Biochemist: The site on the Vibrio phosphorelay protein LuxU is helical, with greasy leucine, methionine and phenylalanine side chains beside glutamates, serines and a histidine. How does a nanobody cover the one kind without stranding the other?

The target: MAESYLELTKLEQLKVQVGEAMFPTLLGLFKQELNEYREQLVGGDAEQIGRICHAIKGSAPSFGAKPLTQLATEMDLLFKSGRKEELQQQVPQLLEMLSNTEQGVNKLL

The starting nanobody: QVQLVESGGGLVQAGGSLRLSCAASERTSDNYVVGWFRQAPGKEREFVAAINLVLDSTDYADSVKGRFTISRDNNKNTISLQMNSLKPEDTAVYYCAARRQIFGELDVEDFDHWGQGTQVTVSS

Predicted starting complex, target first:
Amino acid sequence: MAESYLELTKLEQLKVQVGEAMFPTLLGLFKQELNEYREQLVGGDAEQIGRICHAIKGSAPSFGAKPLTQLATEMDLLFKSGRKEELQQQVPQLLEMLSNTEQGVNKLL
Amino acid sequence: QVQLVESGGGLVQAGGSLRLSCAASERTSDNYVVGWFRQAPGKEREFVAAINLVLDSTDYADSVKGRFTISRDNNKNTISLQMNSLKPEDTAVYYCAARRQIFGELDVEDFDHWGQGTQVTVSS
């Protein structure tokens, strides 16, 4: 189950790229980023949700967070297409995905 | 909140140099990418240069490579943009920008905090 939220091959690529000393620091920063997104989504309007999805789409792939990346990409498209009610309806799923991804990161720390 | 203040803009002849500085609050240690953007009249804000303070890497727009250098001044905890061989097309308001995201693209929408801008005018 841990591997379903984080691709280990991508994480090994990141570790090689930045070095073993920096890798735990980057994981910790990613965890903090995920937690902040969850906090910002509570009560957020469509504009805030769209900004968060765009940010996730840009950062999550580097950490191998494929399910999170896919959901954020779909939601970013909803926002940019003006489908704000559908975007809002996906927020509970995004919050769950953020939590599950963060739990995956915790197992590696 | 992070507060960014640019300085160093001005009027210079083509071929000349300017050095821009971006000063930030102590909370810039939480902003891992710092960059410079510029906006000419009637145009959209565009990326110029960025420095990733975690990865110690730099990125430049093709139009400024070899002429501009972004650096961190460790003595003053500021981010500077050294602009050499300036051209009239470099005329713009230059903005310092920062974000907490380590990875991501370098477009306007990818930056969270912005300065007020400093004018650079390059005369023919």

Structural biologist: Every structure and verdict here is a prediction, untested by experiment. Numbering is sequential along each chain, with no antibody scheme. Mutations are in the nanobody, and the residues they touch are LuxU's. Each variant is compared with its parent, the best design so far.

Biochemist: Take F103L with E105P, in CDR3. F103 rests on the target's L14, L26, S62 and F63, while E105 has no steady partner.

Structural biologist: The predicted effect is positive, and this becomes the parent. L103 keeps those contacts except L26, P105 meets G58, and the binder's V54 and L55 add hydrophobic contacts. Leucine may fit more easily, or proline may steady the loop.

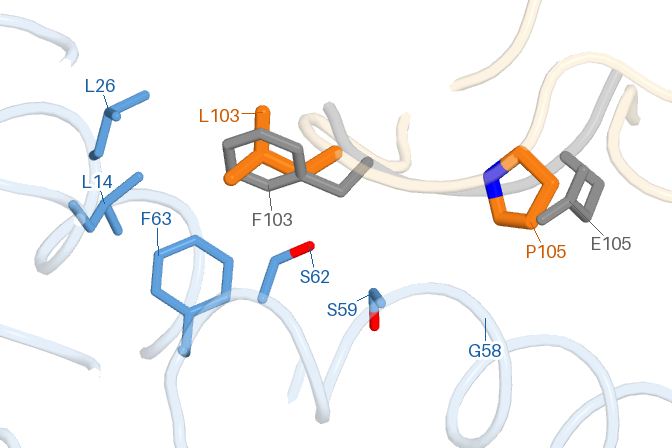
F103L and E105P near target L14, G58 and F63, with old side chains gray, new ones orange and target residues blue. The close-ups each come from a single predicted structure, whose polar contacts are dashed; the text counts only contacts that most of the models share.

Biochemist: What about D30G, N31L and I102V? The first two, in CDR1, lack steady contacts; I102 lies against L26, L29 and F63.

Structural biologist: Again the predicted effect is positive, so all three carry forward. V102 keeps L26 and L29, and the binder's Q101 trades a hydrogen bond to the target's A55 backbone for one to Y37. Positions 30 and 31 still have no steady partner, and credit can't be assigned.

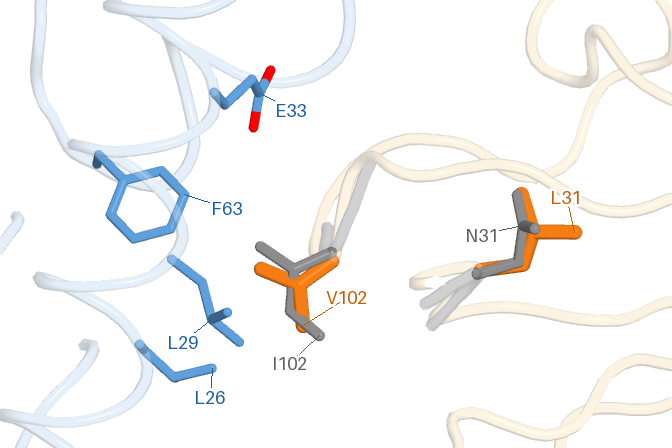
I102V and N31L, with target L26, L29, E33 and F63.

Biochemist: And Y32T, L55D and E109T? Y32 touches L29, L55 in CDR2 covers V18, M22 and L26, and E109 packs against H54 with a backbone hydrogen bond.

Structural biologist: The predicted effect is strongly negative, and no reliable binding arrangement emerges. Aspartate against a greasy patch is a plausible culprit, though the other mutations could contribute.

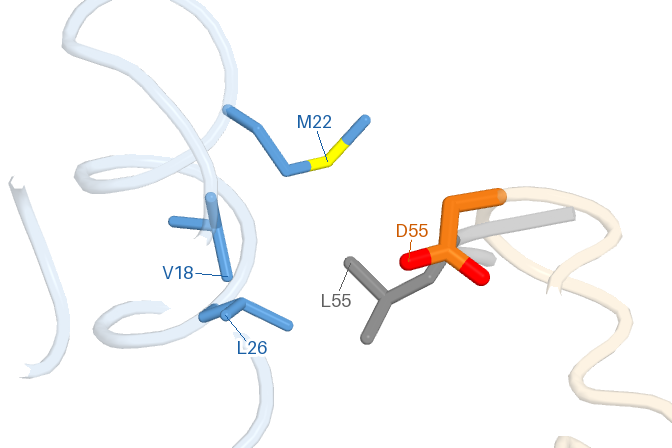
L55D laid onto the earlier design's pose, beside target V18, M22 and L26.

Biochemist: Then L55S alone, at that leucine on V18, M22 and L26?

Structural biologist: It has a large negative predicted effect. Serine only grazes M22, and is probably too short and polar to cover the patch.

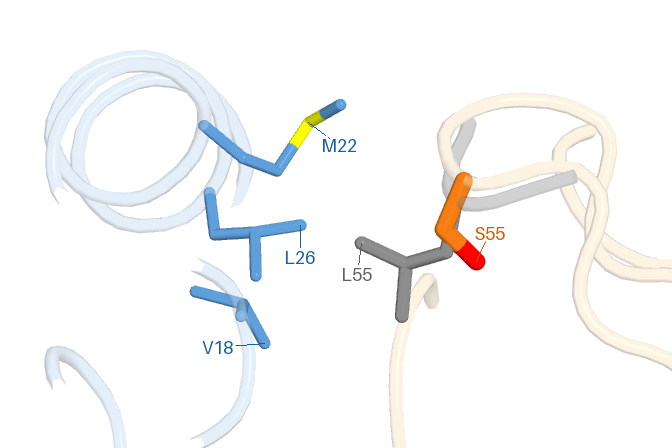
L55S beside target V18, M22 and L26.

Biochemist: D110Y replaces a CDR3 aspartate that hydrogen-bonds to the target's H54.

Structural biologist: Here the predicted effect is positive, giving a new parent. Tyrosine packs against H54 and G58. Glycine leaves the helix surface open, so a broad ring may gain more there than the hydrogen bond offered.

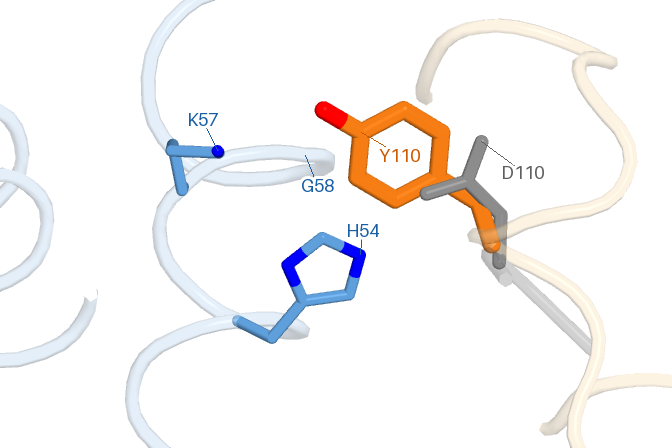
D110Y with target H54, K57 and G58.

Biochemist: What does Y110F do to that ring on H54 and G58?

Structural biologist: The predicted effect is neutral, and the parent keeps tyrosine. Phenylalanine makes the same contacts, suggesting that the hydroxyl adds little.

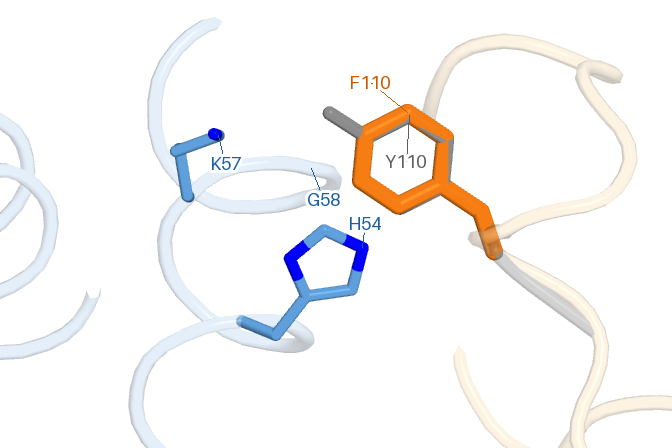
Y110F with target H54, K57 and G58.

Biochemist: G104H changes a glycine that just brushes the target's G58, S59 and S62.

Structural biologist: The predicted effect is sharply negative. Histidine packs against A55, G58 and S59 and hydrogen-bonds to the A55 backbone, but the binder's L55 loses M22, Q101 loses S59 and V102 loses L29. The added bulk seems to push its neighbours out of place.

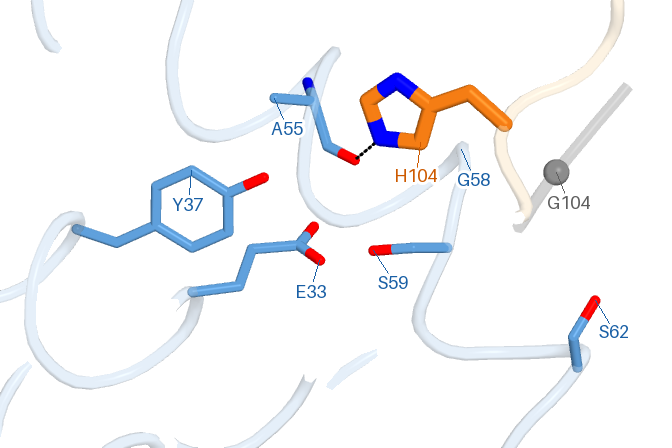
G104H near target A55, G58, S59 and S62.

Biochemist: How about L55F with V102I? L55 covers V18, M22 and L26, and V102 touches L26 and L29.

Structural biologist: Together, their predicted effect is strongly negative. Both keep their partners, and the binder's L103 even gains L26, so contacts don't explain it.

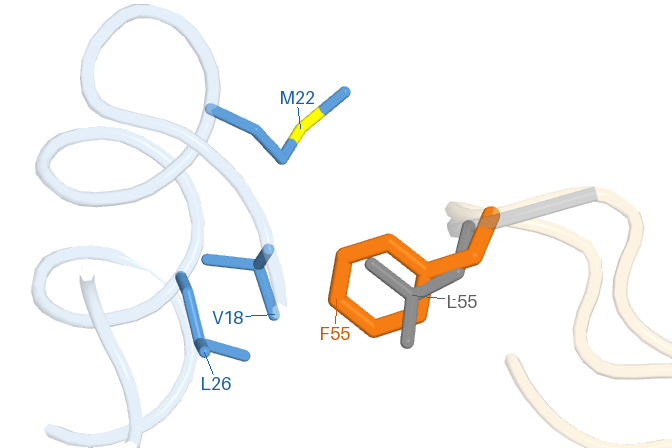
L55F against target V18, M22 and L26.

Biochemist: Q101Y? The glutamine lies against E33 and S59 and hydrogen-bonds to Y37.

Structural biologist: That predicted effect is negative. Tyrosine packs against E33, A55 and S59 but loses the bond to Y37. This polar spot may suit a flexible amide better than a rigid ring.

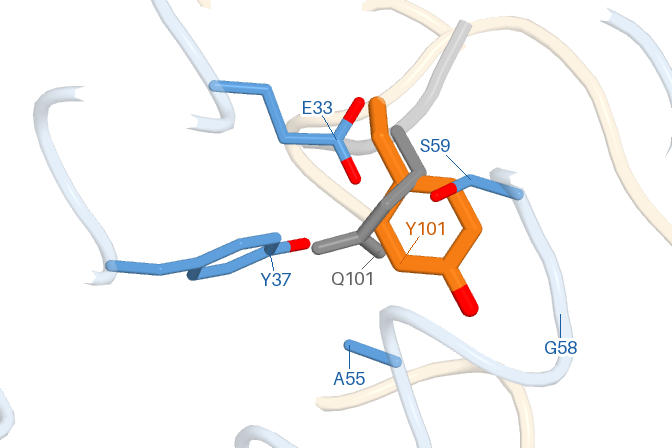
Q101Y among target E33, Y37, A55 and S59.

Biochemist: Consider L55V, V102P and G104D. L55 covers V18, M22 and L26, V102 meets L26 and L29, and G104 skims G58, S59 and S62.

Structural biologist: The predicted effect is heavily negative, with no dependable placement of the nanobody. Valine shortens a hydrophobic contact, proline constrains the backbone and aspartate brings charge close to the helix; any might be responsible.

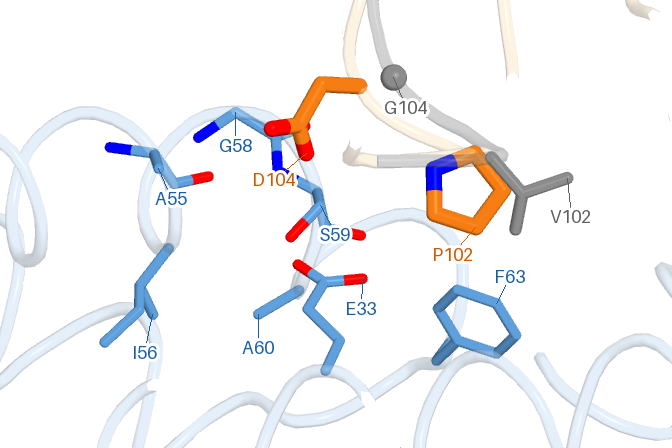
V102P and G104D laid onto the earlier design's pose, near target E33, G58, S59 and F63.

Biochemist: And Y110E, where the ring lies on H54 and G58?

Structural biologist: The predicted effect comes out negative. Glutamate hydrogen-bonds to H54, as aspartate does, but gives up the packing. Both acids trail tyrosine, which points to the ring's surface as what counts.

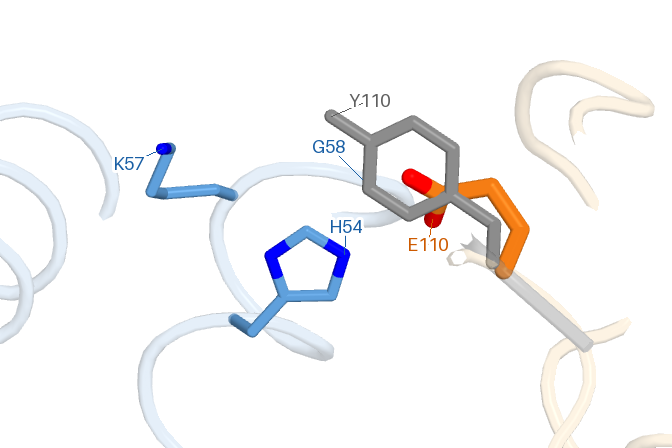
Y110E with target H54, K57 and G58.

Biochemist: What of L55F, G104A and Y110F? The parent has L55 on V18, M22 and L26, G104 grazing G58, S59 and S62, and Y110 on H54 and G58.

Structural biologist: This variant's predicted effect is strongly negative. Both phenylalanines keep the old contacts, A104 packs against G58, and the binder's Q101 shifts to hydrogen-bond with E33 and the A55 backbone. Y110F alone is neutral, so suspicion falls on added bulk at 55 or 104.

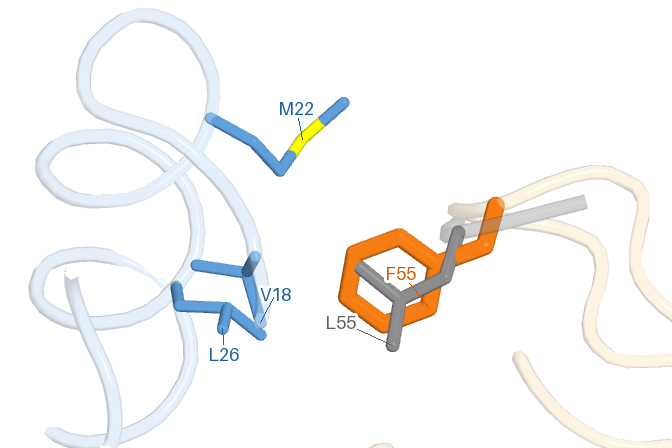
L55F beside target V18, M22 and L26.

Biochemist: P105G swaps out the proline resting on the target's G58.

Structural biologist: Its predicted effect is negative, even though G105 forms a backbone-to-backbone hydrogen bond with G58 and the binder's V102 gains a backbone bond to E33. Proline's packing and rigidity are probably worth more.

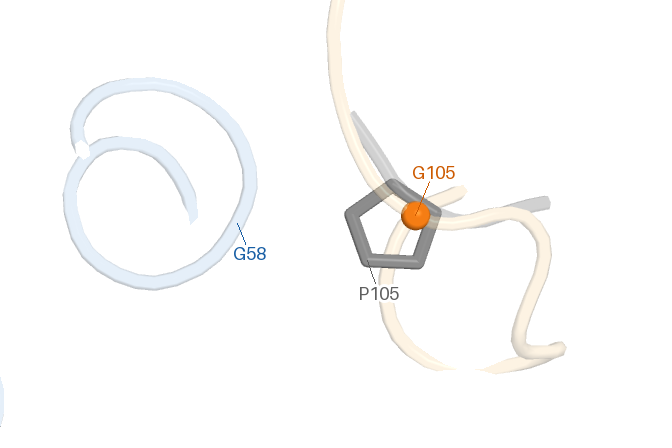
P105G beside target G58.

Biochemist: Now L55V, L103I and Y110K. L55 touches V18, M22 and L26; L103 touches L14, S62 and F63; Y110 touches H54 and G58.

Structural biologist: The predicted effect is very negative, and the complex has no convincing arrangement. Branching near the backbone may spoil the fit of either leucine site, and lysine removes the ring, but these can't be separated.

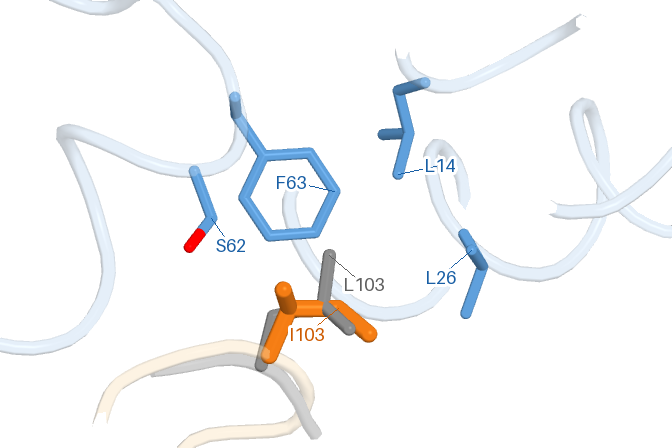
L103I laid onto the earlier design's pose, with target L14, L26, S62 and F63.

Biochemist: L103F alone restores the starting residue where leucine meets L14, S62 and F63.

Structural biologist: On this parent the predicted effect is negative. Phenylalanine regains L26, but the binder's V102 loses L26 and L29, and L55 loses M22. The larger ring apparently takes room at its neighbours' expense.

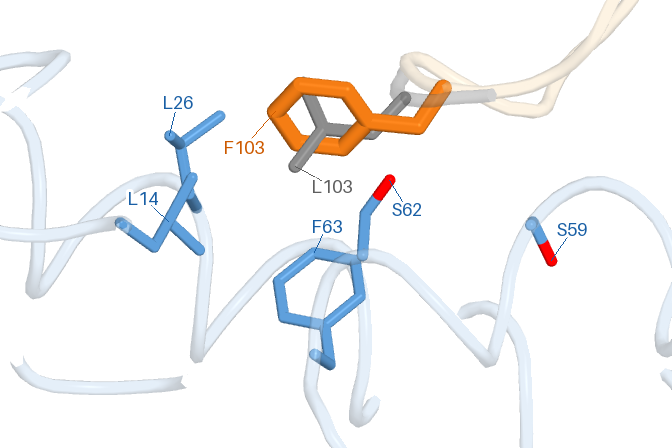
L103F among target L14, L26, S62 and F63.

Biochemist: What about Y32R, V102I and L103R? Y32 lies on L29, V102 on L26 and L29, and L103 on L14, S62 and F63.

Structural biologist: A large negative predicted effect follows. R32 keeps L29 and hydrogen-bonds to the target's Q32, while I102 adds F63 and a backbone bond to E33. However, R103 touches L26 and F63 without L14 or S62, and the binder's L55 loses L26 and Q101 loses Y37. Charge in the hydrophobic patch is a likely cost, though it isn't isolated.

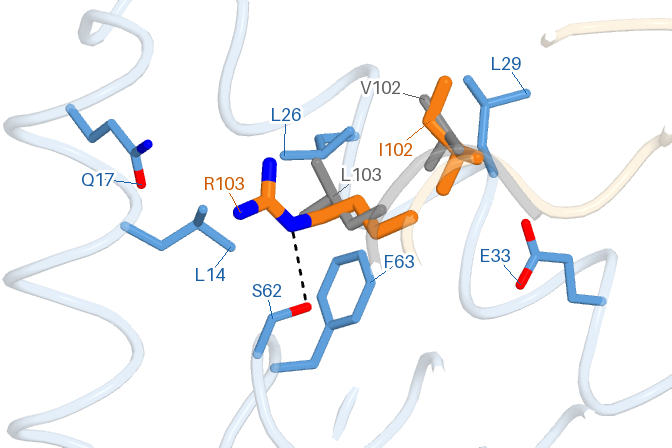
L103R and V102I near target L14, L26, L29 and F63.

Biochemist: And V54Y with Y110G? The binder's V54 touches L29, and Y110 covers the target's H54 and G58.

Structural biologist: The predicted effect is severely negative, leaving no trustworthy pose. Glycine discards the ring's packing, and tyrosine may crowd the valine's site; either or both could matter.

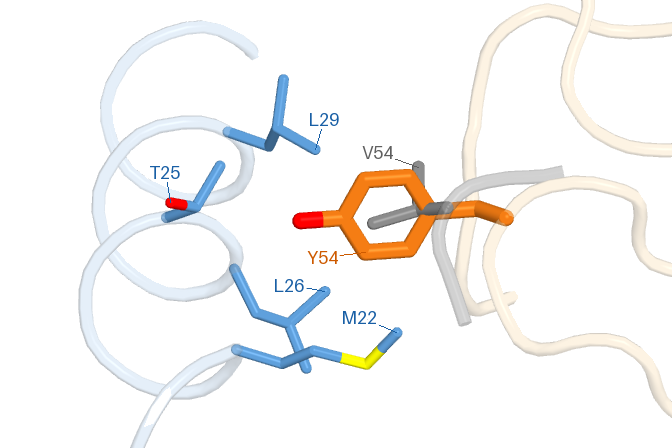
V54Y near target M22, T25, L26 and L29.

Biochemist: Which design comes out best overall?

Structural biologist: The one carrying D30G, N31L, I102V, F103L, E105P and D110Y. It is predicted to be far better than the start, with a confidently modelled interface.

Its sequence: QVQLVESGGGLVQAGGSLRLSCAASERTSGLYVVGWFRQAPGKEREFVAAINLVLDSTDYADSVKGRFTISRDNNKNTISLQMNSLKPEDTAVYYCAARRQVLGPLDVEYFDHWGQGTQVTVSS

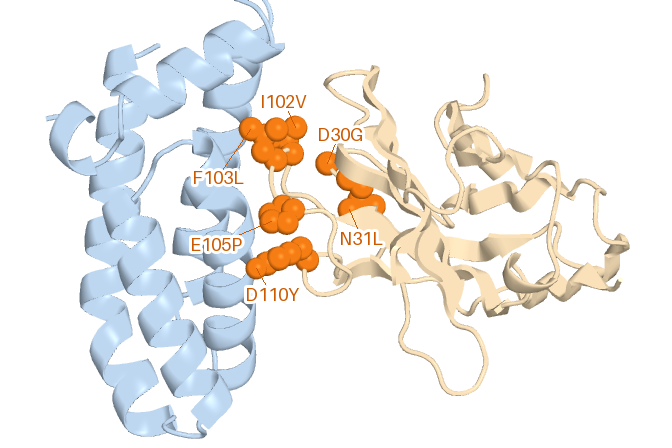
The final complex, with the target pale blue, the binder pale orange and side chains that differ from the start as orange spheres.

Biochemist: So what does this target want from a binder?

Structural biologist: The predictions favor modest aliphatic side chains on its hydrophobic face: the binder's L55 over V18, M22 and L26, L103 against L14 and F63, and V102 on L26 and L29, though that valine is never tested alone. Around the target's H54 and G58, they favor tyrosine or phenylalanine at binder position 110, proline at 105 and glycine at 104. Q101 suits the polar spot by Y37. The binder's Y32 and V54 on L29, E109 on H54 and R100 in a salt bridge with E36 complete the modelled interface, but their individual worth is unknown.

They disfavor a small polar residue at 55, rings at 101, 103 or 104, and acids at 110. Charges in the greasy patch and phenylalanine at 55 also look risky, although they appear only in combinations. Avoid trading well-fitted packing for an extra hydrogen bond.